Q: The target is a rubrerythrin diiron-binding domain-containing protein from Planctomycetota, with this sequence: MQEKQSVSKDKDITLDIVETAMAEELKASGLYKKISAQLEDKAAKLKFDVMADAEQRHYEQLRKWYEDNFGQSPKTKKIKVSKAVKVKKPEKKATYEDVIKIIIDAEKNACKFYEDASRKTKDKGAKKLFEALIKMESAHVTQFKDEFRVITEPSLWCAEEDIPWMLEV

The starting design is a 68-residue minibinder: MRRRRRRFWRLFRKFQRRFMRDLRQYLRDNRDDFGDSPDDYDRLERLVEEVYRQLLRFFFRLRRRRRR

Predicted complex (target, then binder):
Amino acid sequence: MQEKQSVSKDKDITLDIVETAMAEELKASGLYKKISAQLEDKAAKLKFDVMADAEQRHYEQLRKWYEDNFGQSPKTKKIKVSKAVKVKKPEKKATYEDVIKIIIDAEKNACKFYEDASRKTKDKGAKKLFEALIKMESAHVTQFKDEFRVITEPSLWCAEEDIPWMLEV
Amino acid sequence: MRRRRRRFWRLFRKFQRRFMRDLRQYLRDNRDDFGDSPDDYDRLERLVEEVYRQLLRFFFRLRRRRRR
Repeated sequence: MQEKQSVSKDKDITLDIVETAMAEELKASGLYKKISAQLEDKAAKLKFDVMADAEQRHYEQLRKWYEDNFGQSPKTKKIKVSKAVKVKKPEKKATYEDVIKIIIDAEKNACKFYEDASRKTKDKGAKKLFEALIKMESAHVTQFKDEFRVITEPSLWCAEEDIPWMLEV
Repeated sequence: MRRRRRRFWRLFRKFQRRFMRDLRQYLRDNRDDFGDSPDDYDRLERLVEEVYRQLLRFFFRLRRRRRR
């Protein structure tokens, strides 16, 4: 009786986590697509298209796990936003730097969410998935932090002509 | 001036490697015209490098605006 209830409760916890994660990954992908649409610079647009694709792939990994374990596709309208993953939408007048700060915060929150998820689940497959997502979201944090520093730190500024373009292979 | 260039370069190498890797994967996954021939690899690398160069110009434009 106790053992049966404990296994069912773990499945419910893991299901709730995965449903929340899928909704948040779709929101993140959508945010990156909206940012791309508002930019005029083609290379910057493409950078955010690359990011949107990455978040879409996180969603697809979570969806595959969900379908493999529950035999049906999730209904996105039943997926609720967790208070553990909070994403502030940028204002239309926000500077590019303001947008990068919002993204860094969102990616840090995603890392914390998956760290907590990894600790809560007893499903080994889900734990492996969450740990992989921690690594990917952590890489995004580092990427945007480095970008922010390049743009904003005077001690790192140099003339455009001083950049060694083709030397890094 | 030399000190600033070295710091910028060190920071930017990590960004460059990460971005170029992810961009290569995105382009191969989302464009049909990159196969496995040496010419296809060269064409992909030229495109990735051009996108990267344009992204740097964008960052420098943002930096100039901030100086004001």

Where do they meet?

A: The binder's two helices cover a largely helical surface, including target Ala43 to Asp53, Tyr96 and the stretch from Thr142 onward, where nonpolar side chains lie among acidic ones. All structures and binding outcomes here are computed, with no experiment behind them. Each variant is compared with the reference, the best design so far.

Q: How do E49K and R53Y affect the favourability of binding?

A: It is predicted to stay about the same. Binder Lys49 only grazes target Leu167 and Val169, while Tyr53 rests against target Trp165 as arginine did. Elsewhere, binder Arg18 loses its salt bridge to target Asp146. Neither change is kept.

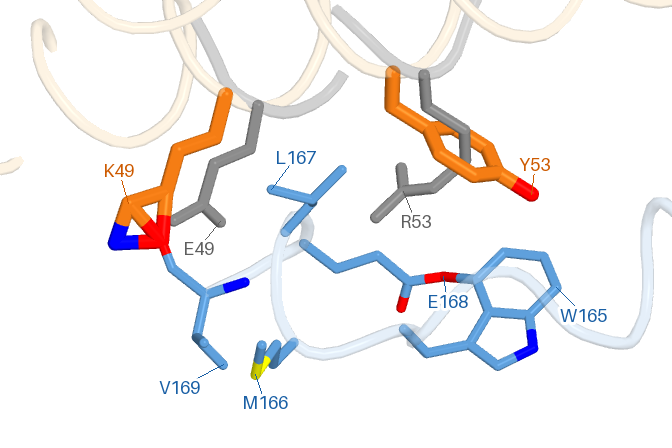
R53Y and E49K near target Trp165, Leu167 and Val169, with old side chains gray, new ones orange and target residues blue. Dashes in these pictures mark polar contacts in a single prediction; the text follows the consensus of the predictions, so the two can differ.

Q: Are F8A and L23F beneficial, detrimental or neutral?

A: Strongly detrimental, in prediction, with no reliable placement of the binder. In the reference, binder Phe8 nestles among target Val150, Leu156, Cys158 and Ile163, and Leu23 meets target Leu46. Losing the first ring may leave a gap and adding the second may cause crowding, but these effects cannot be separated.

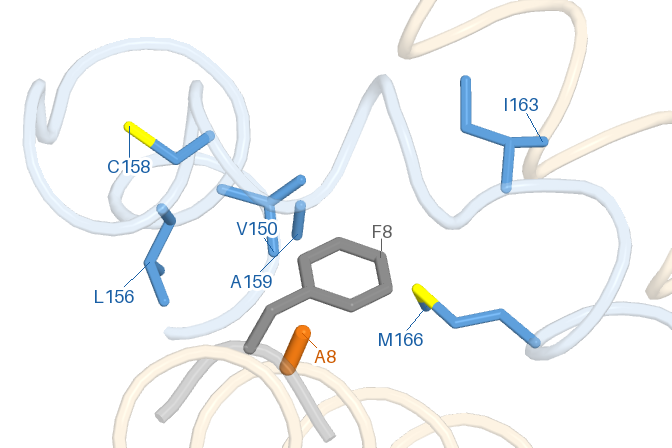
F8A beside target Val150, Leu156, Cys158 and Ile163.

Q: Do L11Y and R63F reduce the binder's hold on the target?

A: Yes, the predicted hold is reduced. Binder Tyr11 stays by target Asp146 and Val150 and hydrogen-bonds to Arg149. Binder Phe63 keeps target Trp157 and reaches Pro154 and Leu156, but gives up Ile151, as does binder Phe59. The larger rings may disturb the surrounding fit.

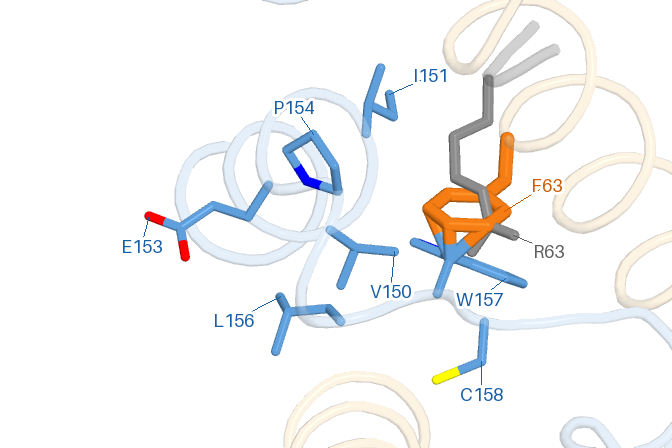
R63F near target Ile151, Pro154, Leu156 and Trp157.

Q: With L56E and L62F, is binding increased, decreased or unchanged?

A: Greatly decreased, by prediction, and the binder's position becomes uncertain. Binder Leu56 originally touches target Ile163, and Leu62 sits against target Tyr96 and Ile151. A charge at the first nonpolar spot or extra bulk at the second could be responsible.

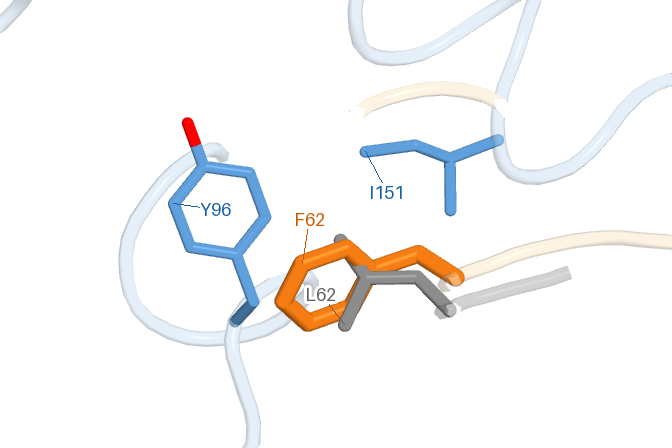
L62F beside target Tyr96 and Ile151.

Q: Is the variant with R5Q and R63N a stronger binder than the reference?

A: Yes, it is predicted to be stronger and becomes the reference. Binder Gln5 trades arginine's salt bridge with target Asp162 for a hydrogen bond to the Ser155 backbone. Binder Asn63 retains contact with target Ile151 and Trp157 and adds hydrogen bonds to the backbone of Val150, Ile151 and Glu153. An amide is well suited to exposed carbonyls near a helix end. The binder also shifts, bringing its Trp9 onto target Val150 and Trp157, so the credit belongs to the pair.

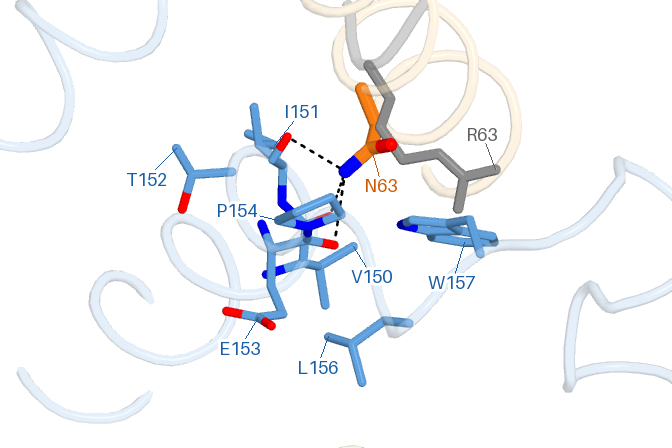
R63N beside target Val150, Ile151, Glu153 and Trp157.

Q: Suppose M1D and N63D are swapped in. Is that an upgrade?

A: No, a predicted downgrade. Binder position 1 loses its contact with target Leu167. Binder Asp63 still touches target Trp157, but the backbone hydrogen bonds vanish. Aspartate has asparagine's shape yet cannot donate to carbonyls, which plausibly contributes.

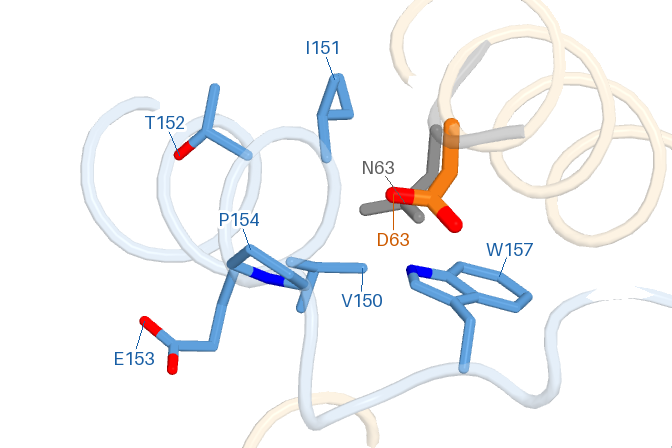
N63D beside target Val150, Ile151, Glu153 and Trp157.

Q: What happens to the favourability of binding with L11F and F15V?

A: It is essentially unaffected in the prediction, so the reference stands. Binder Leu11 has no consistent contact in this pose, and phenylalanine only skims target Asp146. Binder Val15 preserves the contact with target Gln143 and adds Thr142, suggesting that a ring is dispensable there.

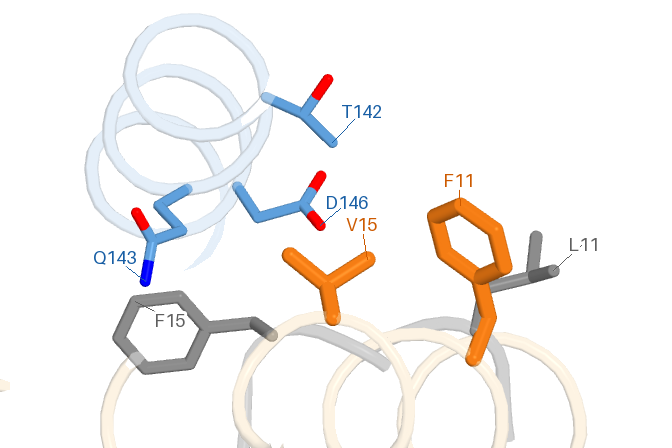
F15V and L11F near target Thr142, Gln143 and Asp146.

Q: Which label fits M1V with L55F: beneficial, detrimental or neutral?

A: Detrimental, as modelled. Binder Val1 lacks methionine's contact with target Leu167. Binder Phe55 keeps leucine's neighbours, target Ala43 and Lys47, and extends to Ala44, Tyr96 and Glu147. Broader contact need not mean better fit, though both variants that replace Met1 fare worse, so the ring may not be the cause.

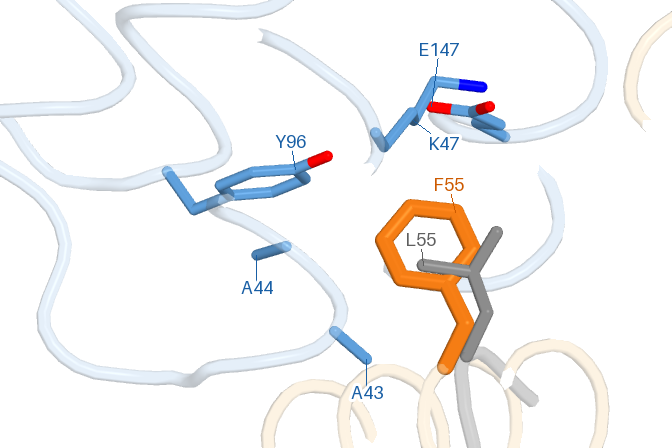
L55F among target Ala43, Ala44, Lys47, Tyr96 and Glu147.

Q: Do R53L and Q54Y loosen the hold?

A: Yes, the predicted hold is much weaker, and no dependable arrangement emerges. In the reference, binder Arg53 lies against target Trp165, and Gln54 just brushes target Ala43. Tyrosine was tolerated at binder position 53, and these modest contacts do not explain so large a loss.

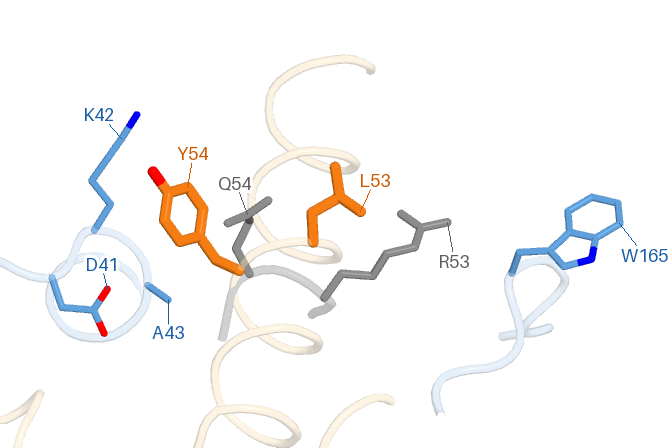
Q54Y and R53L near target Ala43 and Trp165.

Q: How would you classify the effect of F58P and F59Y on binding?

A: Predicted binding is sharply decreased. Binder Phe58 had covered target Asp41, Ala44 and Tyr96, and Phe59 had met target Tyr96, Glu147, Val150 and Ile151. The binder moves, leaving Pro58 in faint contact with target Val150 and Tyr59 with Cys158. Proline lacks the backbone NH that a helix needs, making it a likely but unisolated cause.

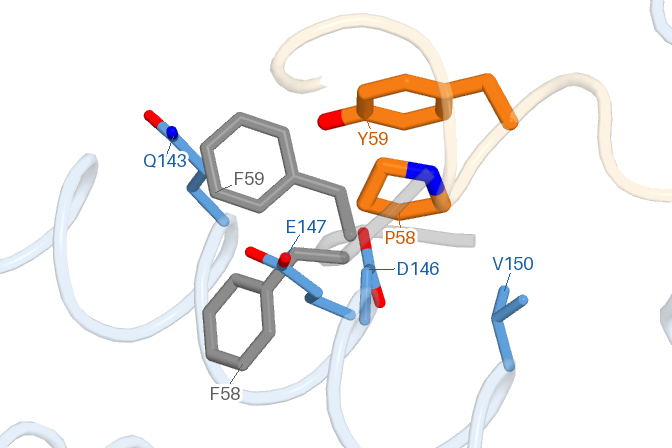
F59Y and F58P near target Glu147 and Val150, with the old binder laid onto the new pose.

Q: Do W9L and F60L make a stronger binder?

A: No, a roughly equivalent one by prediction, and they are not kept. Binder position 9 moves from target Val150 and Trp157 to Ile163, and position 60 from target Trp157 to Cys158, Glu160 and Ile163. In the shifted pose, binder Gln5 loses its hydrogen bond while Arg4 gains one to the target Trp157 backbone, perhaps compensating.

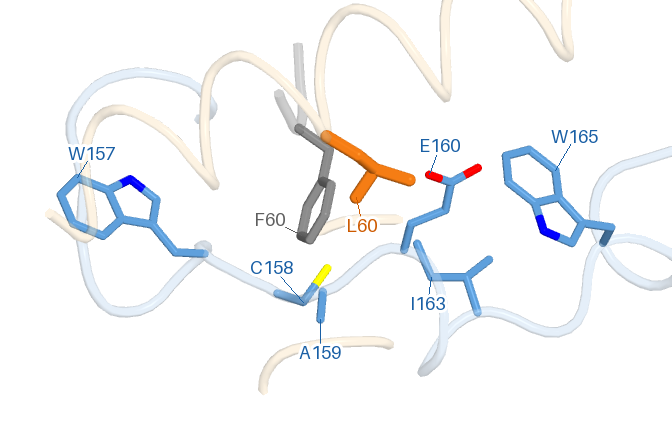
F60L near target Trp157, Cys158, Glu160 and Ile163.

Q: Would swapping in F15I and F59K be an upgrade?

A: No, the prediction is more of a wash. The binder shifts, and its Ile15 makes a backbone hydrogen bond to target Gln143 while touching Asp146, Glu147 and Val150. Binder Lys59 keeps only target Ile151 from the ring's former neighbours, but hydrogen-bonds to its backbone. Gains may offset losses, and the reference stays.

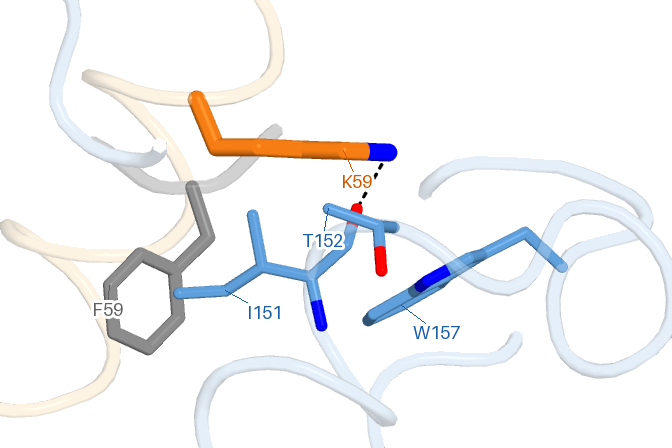
F59K near target Ile151 and Trp157, with the old binder laid onto the new pose.

Q: How does the favourability of binding respond to L11H and R67N?

A: It is predicted to go up, and this becomes the reference. Binder His11 hydrogen-bonds to target Asp146, where leucine had no lasting contact. Binder Asn67 stays against target Pro154 but loses arginine's hydrogen bond to its backbone, and binder Phe59 gains target Trp157. Histidine pairing with a carboxylate is a plausible source of the gain, though the changes arrive together.

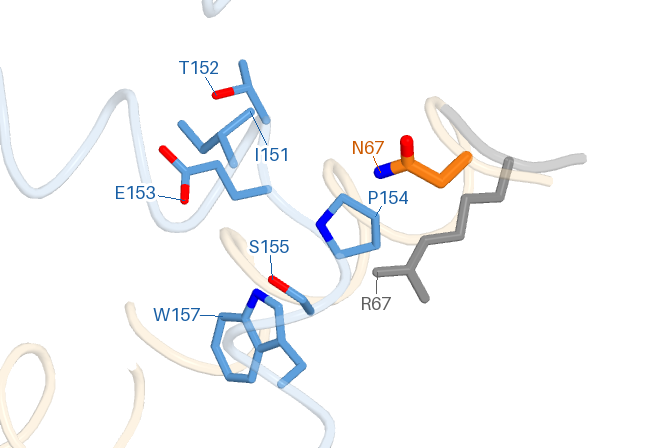
R67N near target Pro154 and Ser155.

Q: Are R4E and W9L together beneficial, detrimental or neutral?

A: Detrimental, according to the prediction. Binder position 4, previously free, gains a salt bridge to target Arg149. In this reference, however, binder Trp9 spans target Val150, Leu156, Trp157 and Pro164 and hydrogen-bonds to the Leu156 backbone. Leucine retains only Trp157 and Pro164, and the salt bridge apparently cannot make up the difference.

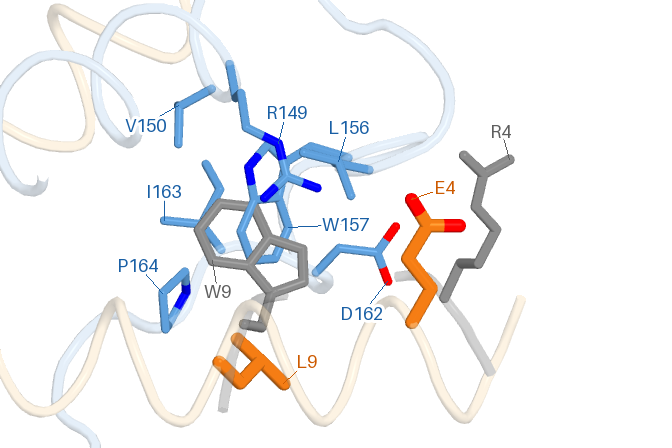
W9L and R4E near target Arg149, Val150, Leu156, Trp157 and Pro164.

Q: Do W9L and R64I weaken the hold?

A: Yes, the predicted hold drops greatly. Binder position 64 makes no regular contact either way. Binder Leu9 leaves tryptophan's site for target Met166, and Gln5 loses its bond to target Ser155. This points toward position 9, although W9L was tolerated alongside F60L in the earlier reference, so its cost seems to depend on context.

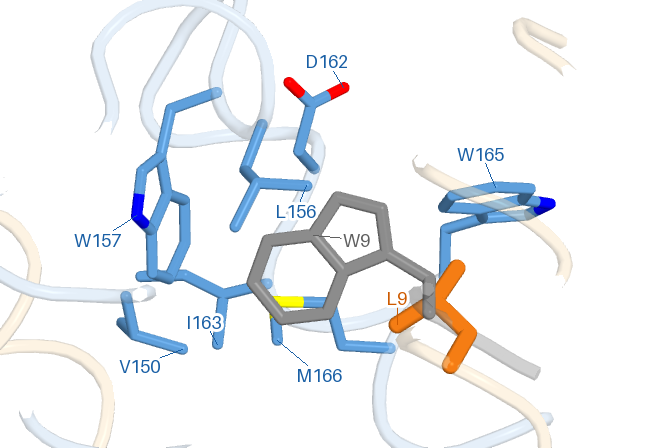
W9L near target Val150, Leu156, Trp157 and Met166.

Q: Is binding increased, decreased or unchanged by R2K and Q16V?

A: Greatly decreased in prediction, with no trustworthy pose. In the reference, binder Arg2 has no stable partner and Gln16 only glances off target Met166 and Leu167. Valine favours helices less than glutamine does, but the contacts leave the result unexplained.

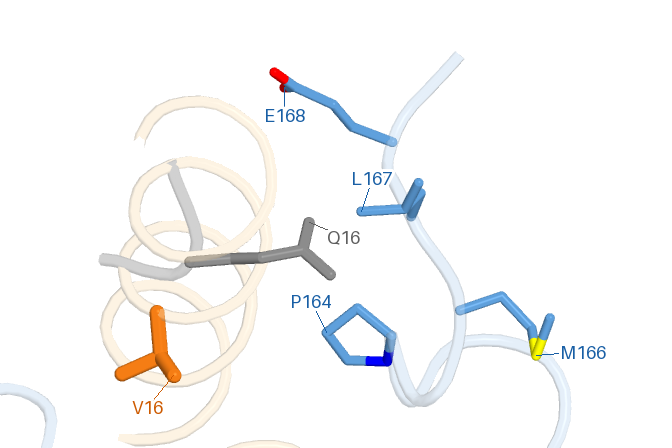
Q16V near target Met166 and Leu167, with the variant laid onto the earlier design's pose.

Q: Is the variant with W9V and Y52F stronger than the reference?

A: No, it is predicted to be far weaker. Binder position 52 has no sustained contact with either ring. Binder Val9 scarcely reaches target Trp157, giving up tryptophan's broad contact and hydrogen bond, and the bond from binder Gln5 to target Ser155 also goes. Valine is probably too small for this pose.

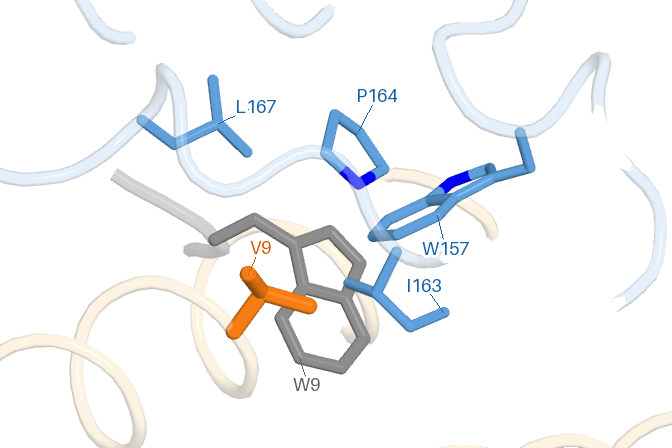
W9V near target Trp157 and Pro164, with the old binder laid onto the new pose.

Q: Which design is best overall?

A: The one carrying R5Q, L11H, R63N and R67N. Its interface is confidently modelled, and its predicted binding is far better than the start's. Its sequence is: MRRRQRRFWRHFRKFQRRFMRDLRQYLRDNRDDFGDSPDDYDRLERLVEEVYRQLLRFFFRLNRRRNR

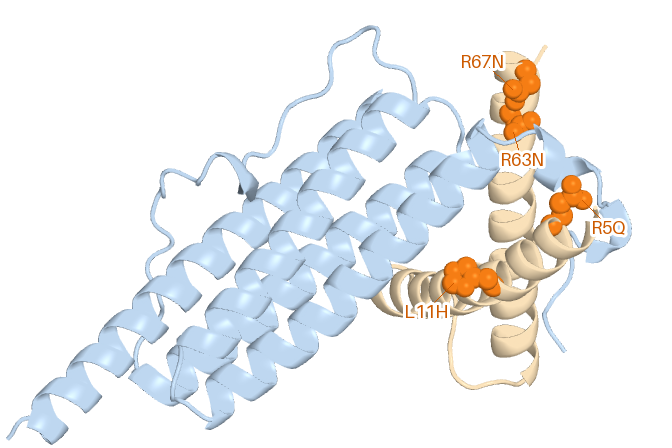
The whole final complex, with the target pale blue, the binder pale orange and side chains that differ from the start as orange spheres.

Q: What does this target want from a binder?

A: The predictions favour a nonpolar core with well-placed hydrogen bonds. Binder Phe8 and Trp9 cover the target's Val150 and Leu156 region. Binder Leu55, Leu56, Phe58, Phe59 and Leu62 line the surface around target Ala43, Tyr96, Ile151 and Ile163, while binder Leu23 and Tyr26 cover target Leu46 and Val50. Around these, the favoured polar residues are binder Gln5 and Asn63, whose amides meet target backbone, and His11 facing target Asp146. Binder position 15 accepts smaller nonpolar side chains.

Since changes come in pairs, the cautions are inferences. The predictions discourage shrinking binder Phe8 or, in the final design, Trp9. They also discourage acids at binder positions 56 and 63, proline at 58, and added bulk where a leucine already fits.